Designing a minibinder against a YceI family protein

The target is a YceI family protein from Methylicorpusculum.

Target sequence: MKKLLILMLLTASPLFAADWTLSSKESTFNFMSTKNAAVTELHTFQNISGEINGDKGKLNIDLASVETQIPIRNDRMKEHLFDTKQFPQATVELNLAPNVFESLQKAGSMTDLPVKANLGLHGMKKEISAKLRIIKLADNKFVASTLEPILLIPGDFGLEPGLKKLMEIAKLNSITNSVPVTFSLVFEKK

Starting binder sequence: MSVDDMSDDEAFMVFMQYHNEHRHGSPAAREILREVQQTRNPKQLKAVVKKHEGVLAEYIGRLKR

The predicted pose of the binder on its target:
Amino acid sequence: MKKLLILMLLTASPLFAADWTLSSKESTFNFMSTKNAAVTELHTFQNISGEINGDKGKLNIDLASVETQIPIRNDRMKEHLFDTKQFPQATVELNLAPNVFESLQKAGSMTDLPVKANLGLHGMKKEISAKLRIIKLADNKFVASTLEPILLIPGDFGLEPGLKKLMEIAKLNSITNSVPVTFSLVFEKK
Amino acid sequence: MSVDDMSDDEAFMVFMQYHNEHRHGSPAAREILREVQQTRNPKQLKAVVKKHEGVLAEYIGRLKR
Repeated sequence: MKKLLILMLLTASPLFAADWTLSSKESTFNFMSTKNAAVTELHTFQNISGEINGDKGKLNIDLASVETQIPIRNDRMKEHLFDTKQFPQATVELNLAPNVFESLQKAGSMTDLPVKANLGLHGMKKEISAKLRIIKLADNKFVASTLEPILLIPGDFGLEPGLKKLMEIAKLNSITNSVPVTFSLVFEKK
Repeated sequence: MSVDDMSDDEAFMVFMQYHNEHRHGSPAAREILREVQQTRNPKQLKAVVKKHEGVLAEYIGRLKR
């Protein structure tokens, strides 16, 4: 029994439900807006957190950390688009396939993983699909990156009134009703 | 229209229209953006618009549309 327990502990690699925590400072999360059909700008969220416990992944995005490179625009987005006083966070929850880490045992190992996740945004929850590329960086570290942008529709989350308000404030003719999202998320073993 | 007669929101509109049309443009556009990036409230942004009212004159004129 003790020899078997010692062996099981020695084989407790990242593939055996090891807990992982997001490294916020090594991670990036981008979304893009396109204005007047021609002007695309990249924006980020500066404060994200996340963890993986067993087969469950969670990501929290502090919407007040939105960065558009124009501080007053950050404030307008928080007030009129995200309504961060009422909805301070976007949340992502997903279940990982049981064997997802089997191909990720050595540094340099890579796998592509289609995922479905539940996005909570602006008081609404919707399932989203993504393709991720996961690369093992070290025994205690991997990165999960979007292989393709995720395309979000603001109207699915009741965000159209806020977009109309932003268009009025900035004198825009249009804001494209499809928001590309990309990320590179670094996870470290606890 | 004088910048002194603008509301803070109108000054934001002036800057945003200029920025959207000159994002990759002149040294003046980059300087104005750098100064706006240091503002923390709408009054400070309006002060930047006033400082650069010559460069922004066309967009200030659009407020009457």

Nothing here is measured in a lab: the structures and the verdict on every change come from computer prediction.

We begin with the starting design as our template, the best design so far, and change F to M at position 12. In the binder's first helix, F12 rests against the target's I72, R73, R76 and I169. Predicted binding is essentially unchanged, and we keep the template. M12 reaches the same residues, and the binder's P42 picks up a contact with the target's I72. A flexible, greasy chain can apparently stand in for the ring.

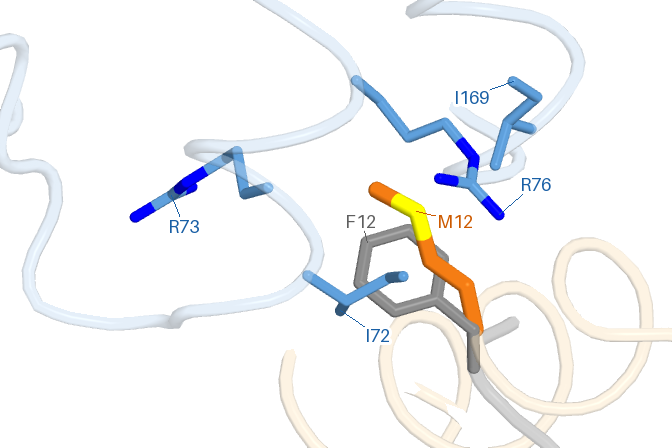
F to M at position 12, with the old side chain in gray, the new one in orange, and target residues I72, R73, R76 and I169 in blue. These views use one predicted model apiece and draw its polar contacts as dashes; only those that persist from model to model count as bonds in the text.

Next is F to W at position 12, putting a larger ring system where F12 meets that same patch. This is predicted to impair binding. The variant has no reliable placement on the target, so we cannot read its contacts, but tryptophan may be too broad for the space.

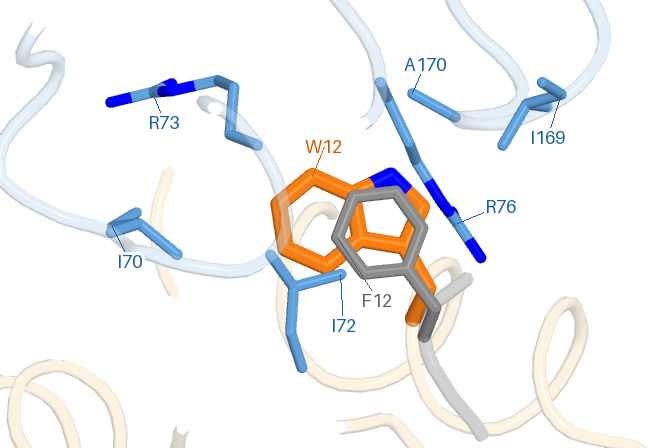
F to W at position 12, beside target residues I70, I72, R73, R76, I169 and A170.

Further along the first helix, H19 lies against the target's I70, and we change H to M at position 19. The modelled interface deteriorates, and the binder's position becomes uncertain. Methionine might seem a natural partner for isoleucine, so the result suggests that histidine's flat shape or polar nitrogens matter here.

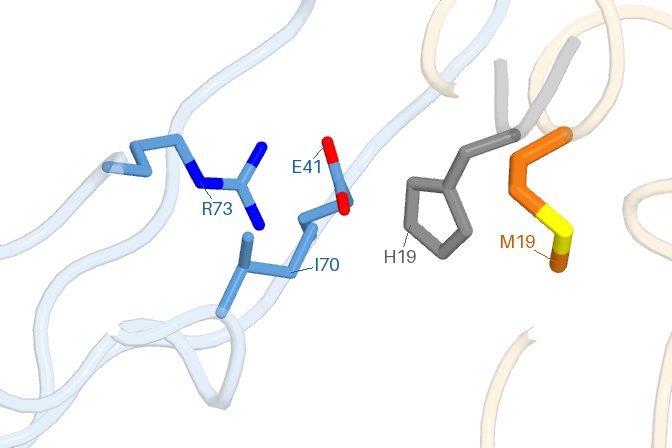
H to M at position 19, with target residues E41, I70 and R73.

Now we take R to H at position 65, the binder's C-terminus, where R65 only grazes the target's K171. Predicted binding holds about level, and the template stays. H65 makes no lasting contact with the target, so this end of the chain probably contributes little.

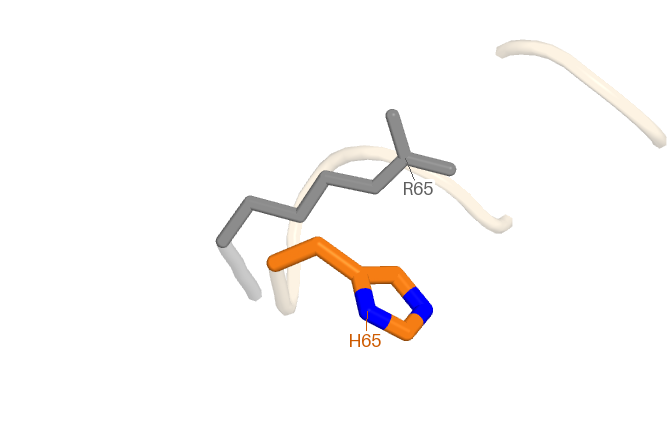
R to H at position 65, with no target residue near enough to be drawn.

Back in the first helix, N20 forms a hydrogen bond with the target's K35. We change N to W at position 20. The modelled interface is neither better nor worse, and the change is not kept. W20 lies against the target's K35, V39, A170 and L172 and hydrogen bonds to E41. Nearby, the binder's M13 gains contact with A170 while M16 loses it, and Q17 trades its packing on K171 for a hydrogen bond to the backbone of A170. The gains and losses may simply cancel.

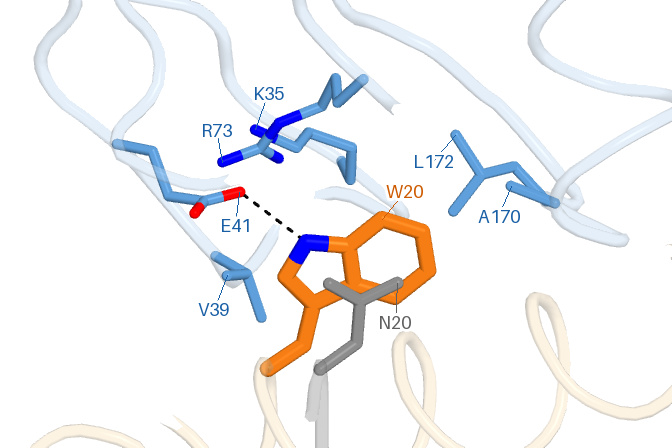
N to W at position 20, among target residues K35, V39, E41, R73, A170 and L172.

In the second helix, V36 just brushes the target's I70 and P71. With V to I at position 36, predicted binding is weaker. No dependable arrangement of the complex emerges. The light original contact does not explain this, though the extra carbon could crowd the interface or the binder's own helices.

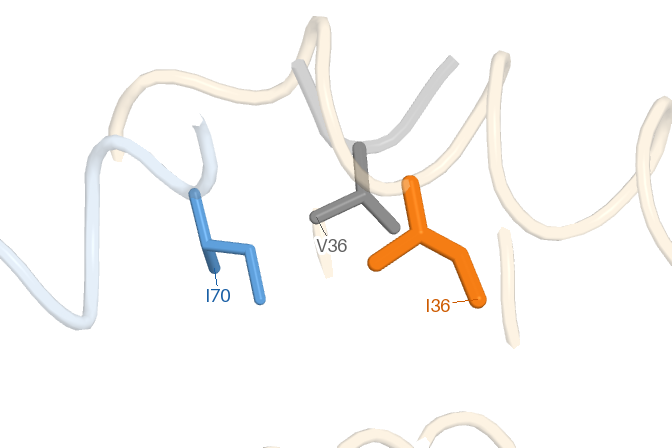
V to I at position 36, next to the target's I70.

We move to the third helix, where L45 sits against the target's I72, and try L to I at position 45. The modelled interface deteriorates, leaving the binder without a well-defined position. The atoms are the same, but isoleucine branches closer to the backbone, so the fit may depend on leucine's shape.

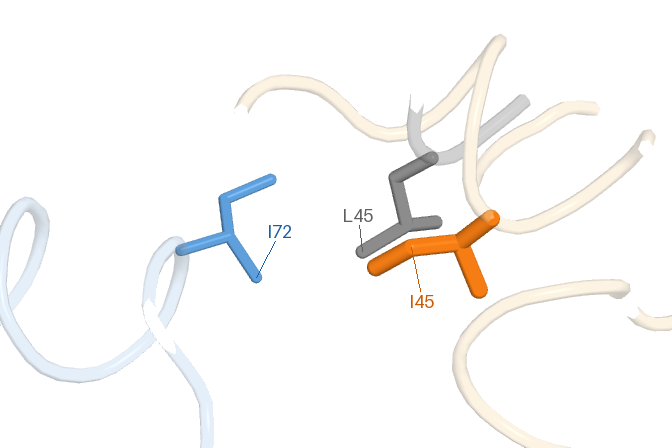
L to I at position 45, next to the target's I72.

We return to F12, with its contacts to the target's I72, R73, R76 and I169, for F to I at position 12. Predicted binding weakens, and the new contacts cannot be read reliably. Since methionine is tolerated, losing the ring is unlikely to be the whole reason. A short, branched side chain may fail to span the patch.

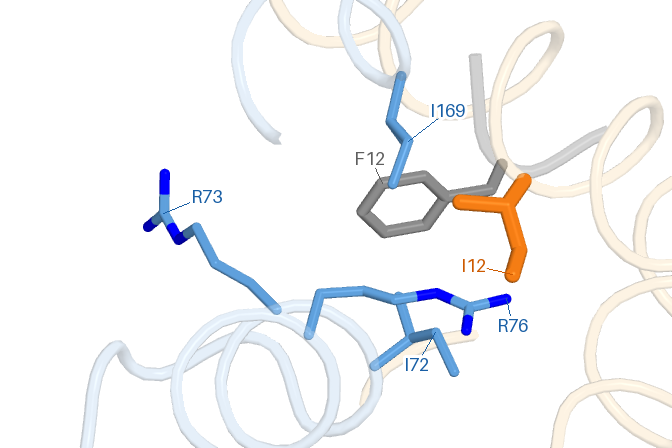
F to I at position 12, with target residues I72, R73, R76 and I169.

One helical turn along, F15 leans on the target's I70. The change is F to E at position 15. Here predicted binding is much weaker, with no trustworthy model of the complex. Glutamate removes a broad nonpolar surface and would put a charge against isoleucine, which probably costs water contacts and offers nothing in return.

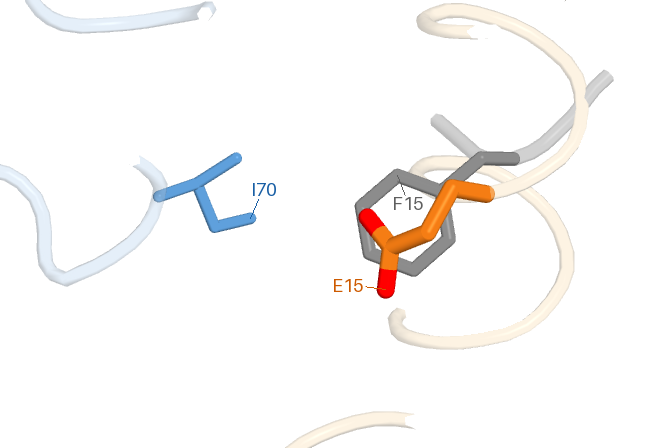
F to E at position 15, next to the target's I70.

The next trial is L to V at position 45, again replacing the leucine that touches the target's I72. It is predicted to impair binding, and where the binder sits is unclear. Valine is shorter and, like isoleucine, branches early, which supports the idea that this position needs leucine's reach and shape.

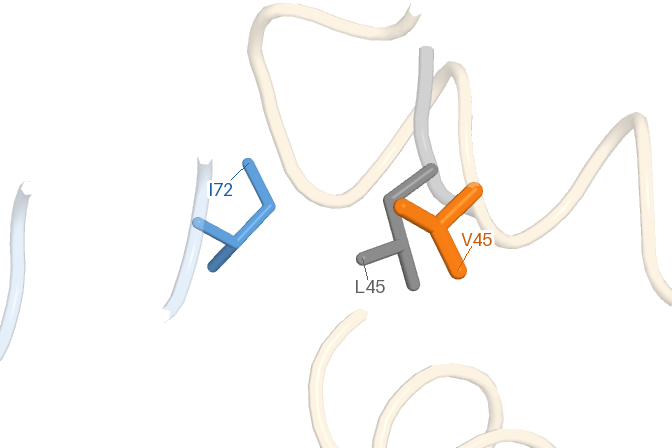
L to V at position 45, beside the target's I72.

Staying with that leucine and its contact with the target's I72, we change L to K at position 45. The modelled interface deteriorates sharply, and no convincing placement is found. Lysine has length, but its charged tip is probably a poor match for this nonpolar spot.

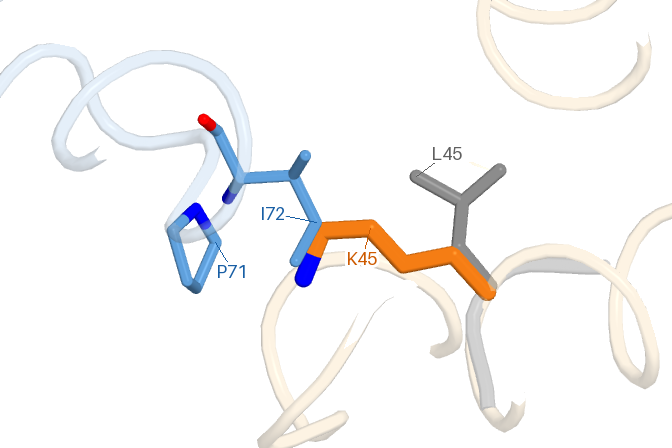
L to K at position 45, overlaid on the template's pose, with target residues P71 and I72.

Now comes F to Y at position 12, adding a hydroxyl to the ring that lies on the target's I72, R73, R76 and I169. Predicted binding is stronger, and this becomes the template. Y12 keeps I72 and I169 and adds A170, while its packing against the arginines drops away. No hydrogen bond to the target appears for the hydroxyl. Taken together, the variants suggest a site that accepts long, fairly slim side chains, with tyrosine settling a little differently from phenylalanine.

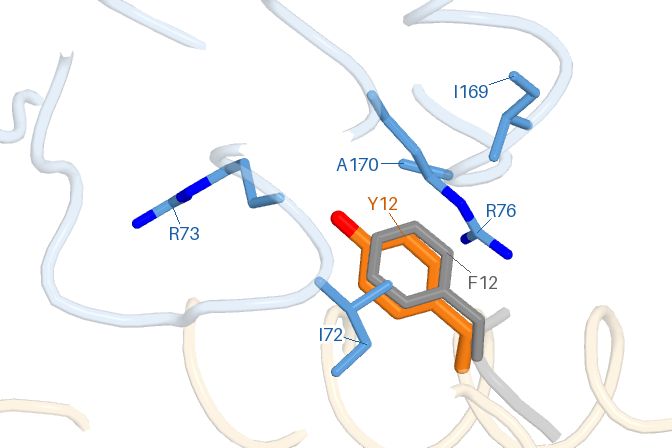
F to Y at position 12, with target residues I72, R73, R76, I169 and A170.

In this template, N20 hydrogen bonds to the target's K35 and also touches V39. We change N to M at position 20. The modelled interface improves, and we carry M20 forward. It packs against K35 and V39 without the hydrogen bond. The binder's Q17 now hydrogen bonds to the backbone of the target's A170 and K171, although M16 loses contact with I70. Methionine plausibly suits valine and the carbon stem of lysine. Tryptophan is nonpolar too and brings no gain, so methionine's slimness and flexibility may count.

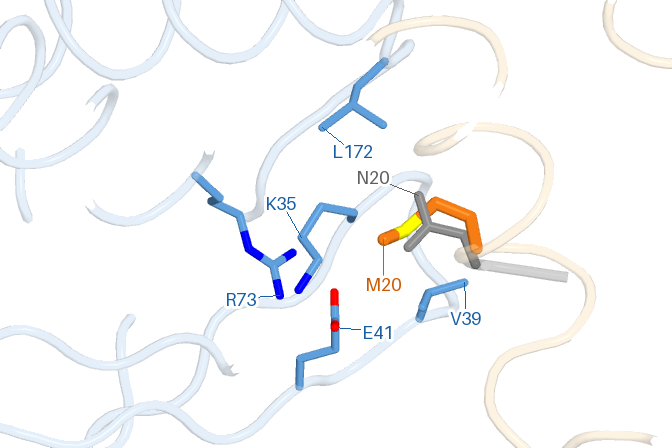
N to M at position 20, among target residues K35, V39, E41, R73 and L172.

Also in the first helix, M13 lies against the target's I169 and K171. Changing M to E at position 13 is predicted to improve binding, so E13 joins the template. It touches K171 but no longer I169. A negative charge near lysine may be favorable, although the model shows no salt bridge, so the contacts leave the gain partly unexplained.

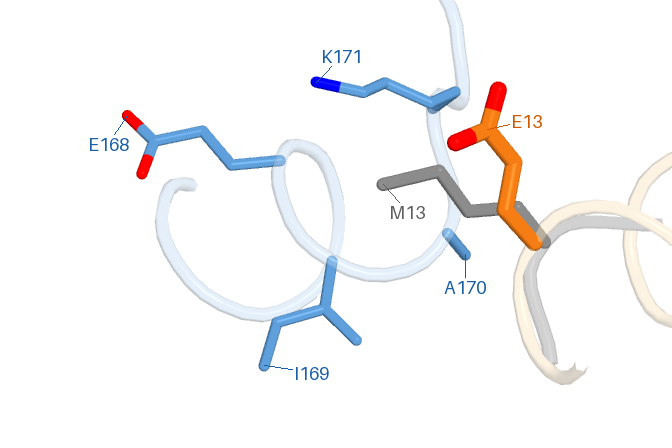
M to E at position 13, with target residues E168, I169, A170 and K171.

This trial combines Q to R at position 37 with L to W at position 45. In the second helix, Q37 hydrogen bonds to the backbone of the target's Q69, while L45 touches I72. Predicted binding is far weaker, and the complex has no reliable geometry. Tryptophan could overfill leucine's place, and arginine could disrupt the hydrogen bond or be repelled by the target's nearby R73. We cannot separate the two effects.

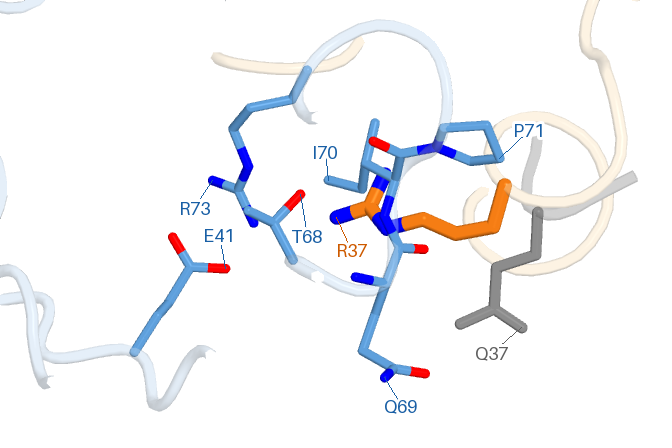
Q to R at position 37, overlaid on the template's pose, with target residues E41, T68, Q69, I70, P71 and R73.

In the middle of the first helix, M16 rests on the target's R73 and A170. We make the change M to A at position 16. The modelled interface deteriorates severely. A16 scarcely reaches A170, and the binder's M20 loses its contact with the target's K35. Removing the long side chain probably leaves a gap and unsettles the neighboring packing.

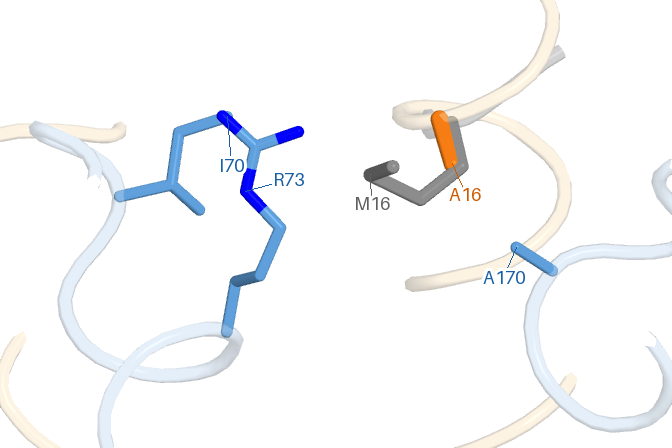
M to A at position 16, with target residues I70, R73 and A170.

We now pair F to Y at position 15 with L to F at position 33. F15 sits on the target's I70, and L33, in the second helix, by now only skims Q69 and I70. Predicted binding strengthens, and both changes enter the template. Y15 stays on I70, and F33 packs against Q69. The binder's Y12 gains contact with R73 and its V36 with I70, while Q37 loses its hydrogen bond to the backbone of Q69. The rings may cover this target loop more fully, but neither change can be credited alone.

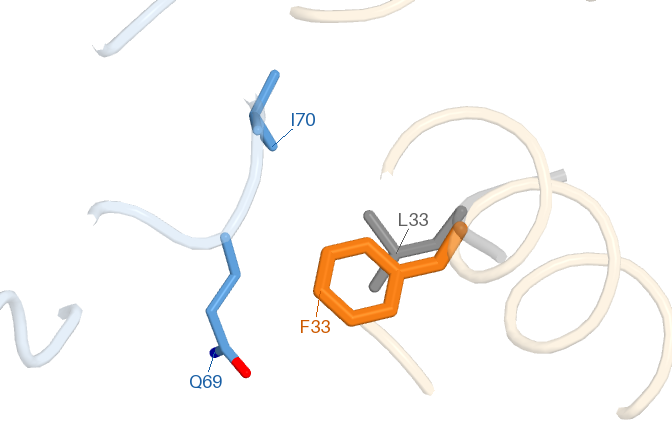
L to F at position 33, with target residues Q69 and I70.

In the loop leading into the binder's third helix, N41 makes only glancing contact with the target's I72. We change N to L at position 41. This is predicted to impair binding greatly, and the binder's placement becomes uncertain. So faint a contact cannot explain the loss. Asparagine often stabilizes turns and the starts of helices, so it may be holding the binder's P42 and L45 in position.

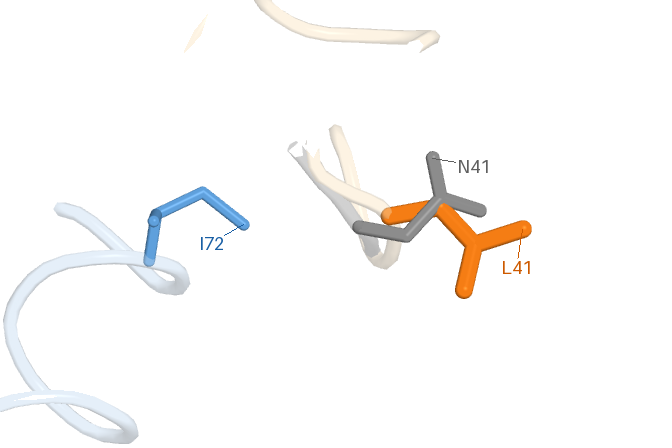
N to L at position 41, overlaid on the template's pose, beside the target's I72.

The best design overall is therefore the template carrying Y12, E13, Y15, M20 and F33. Its predicted binding is far stronger than the starting design's, and its interface is modelled with confidence.

Final binder sequence: MSVDDMSDDEAYEVYMQYHMEHRHGSPAAREIFREVQQTRNPKQLKAVVKKHEGVLAEYIGRLKR

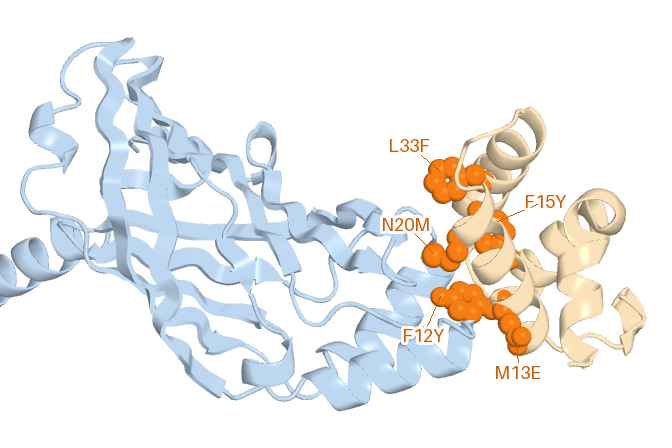
The whole final complex, with the target in pale blue, the binder in pale orange, and side chains that differ from the start as orange spheres.

So what does this target want? The predictions favor a binder whose first helix carries most of the interface, with well-fitted nonpolar surfaces around the target's I70, I72, I169 and A170. At binder position 12, tyrosine does best and phenylalanine or methionine is tolerated. Position 15 favors an aromatic ring against I70, position 16 a long side chain such as methionine against R73 and A170, and position 20 methionine against K35, V39 and L172. From the other helices, V36 meets I70, P42 and L45 meet I72, and F33, tested only together with Y15, covers Q69.

Polar residues complete the modelled interface. The binder's D9 forms a salt bridge with the target's R76, and Q17 hydrogen bonds to the backbone of A170 and K171, though neither is varied here. Glutamate is favored at position 13 beside K171, and histidine at position 19, where in the final design it touches I70 and hydrogen bonds to E41.

The predictions argue most strongly against glutamate at 15, lysine at 45, alanine at 16, leucine at 41, and arginine at 37 combined with tryptophan at 45. They also disfavor tryptophan or isoleucine at 12, methionine at 19, isoleucine at 36, and isoleucine or valine at 45. On this surface, they favor matching the shape of each site over simply adding bulk or nonpolar character.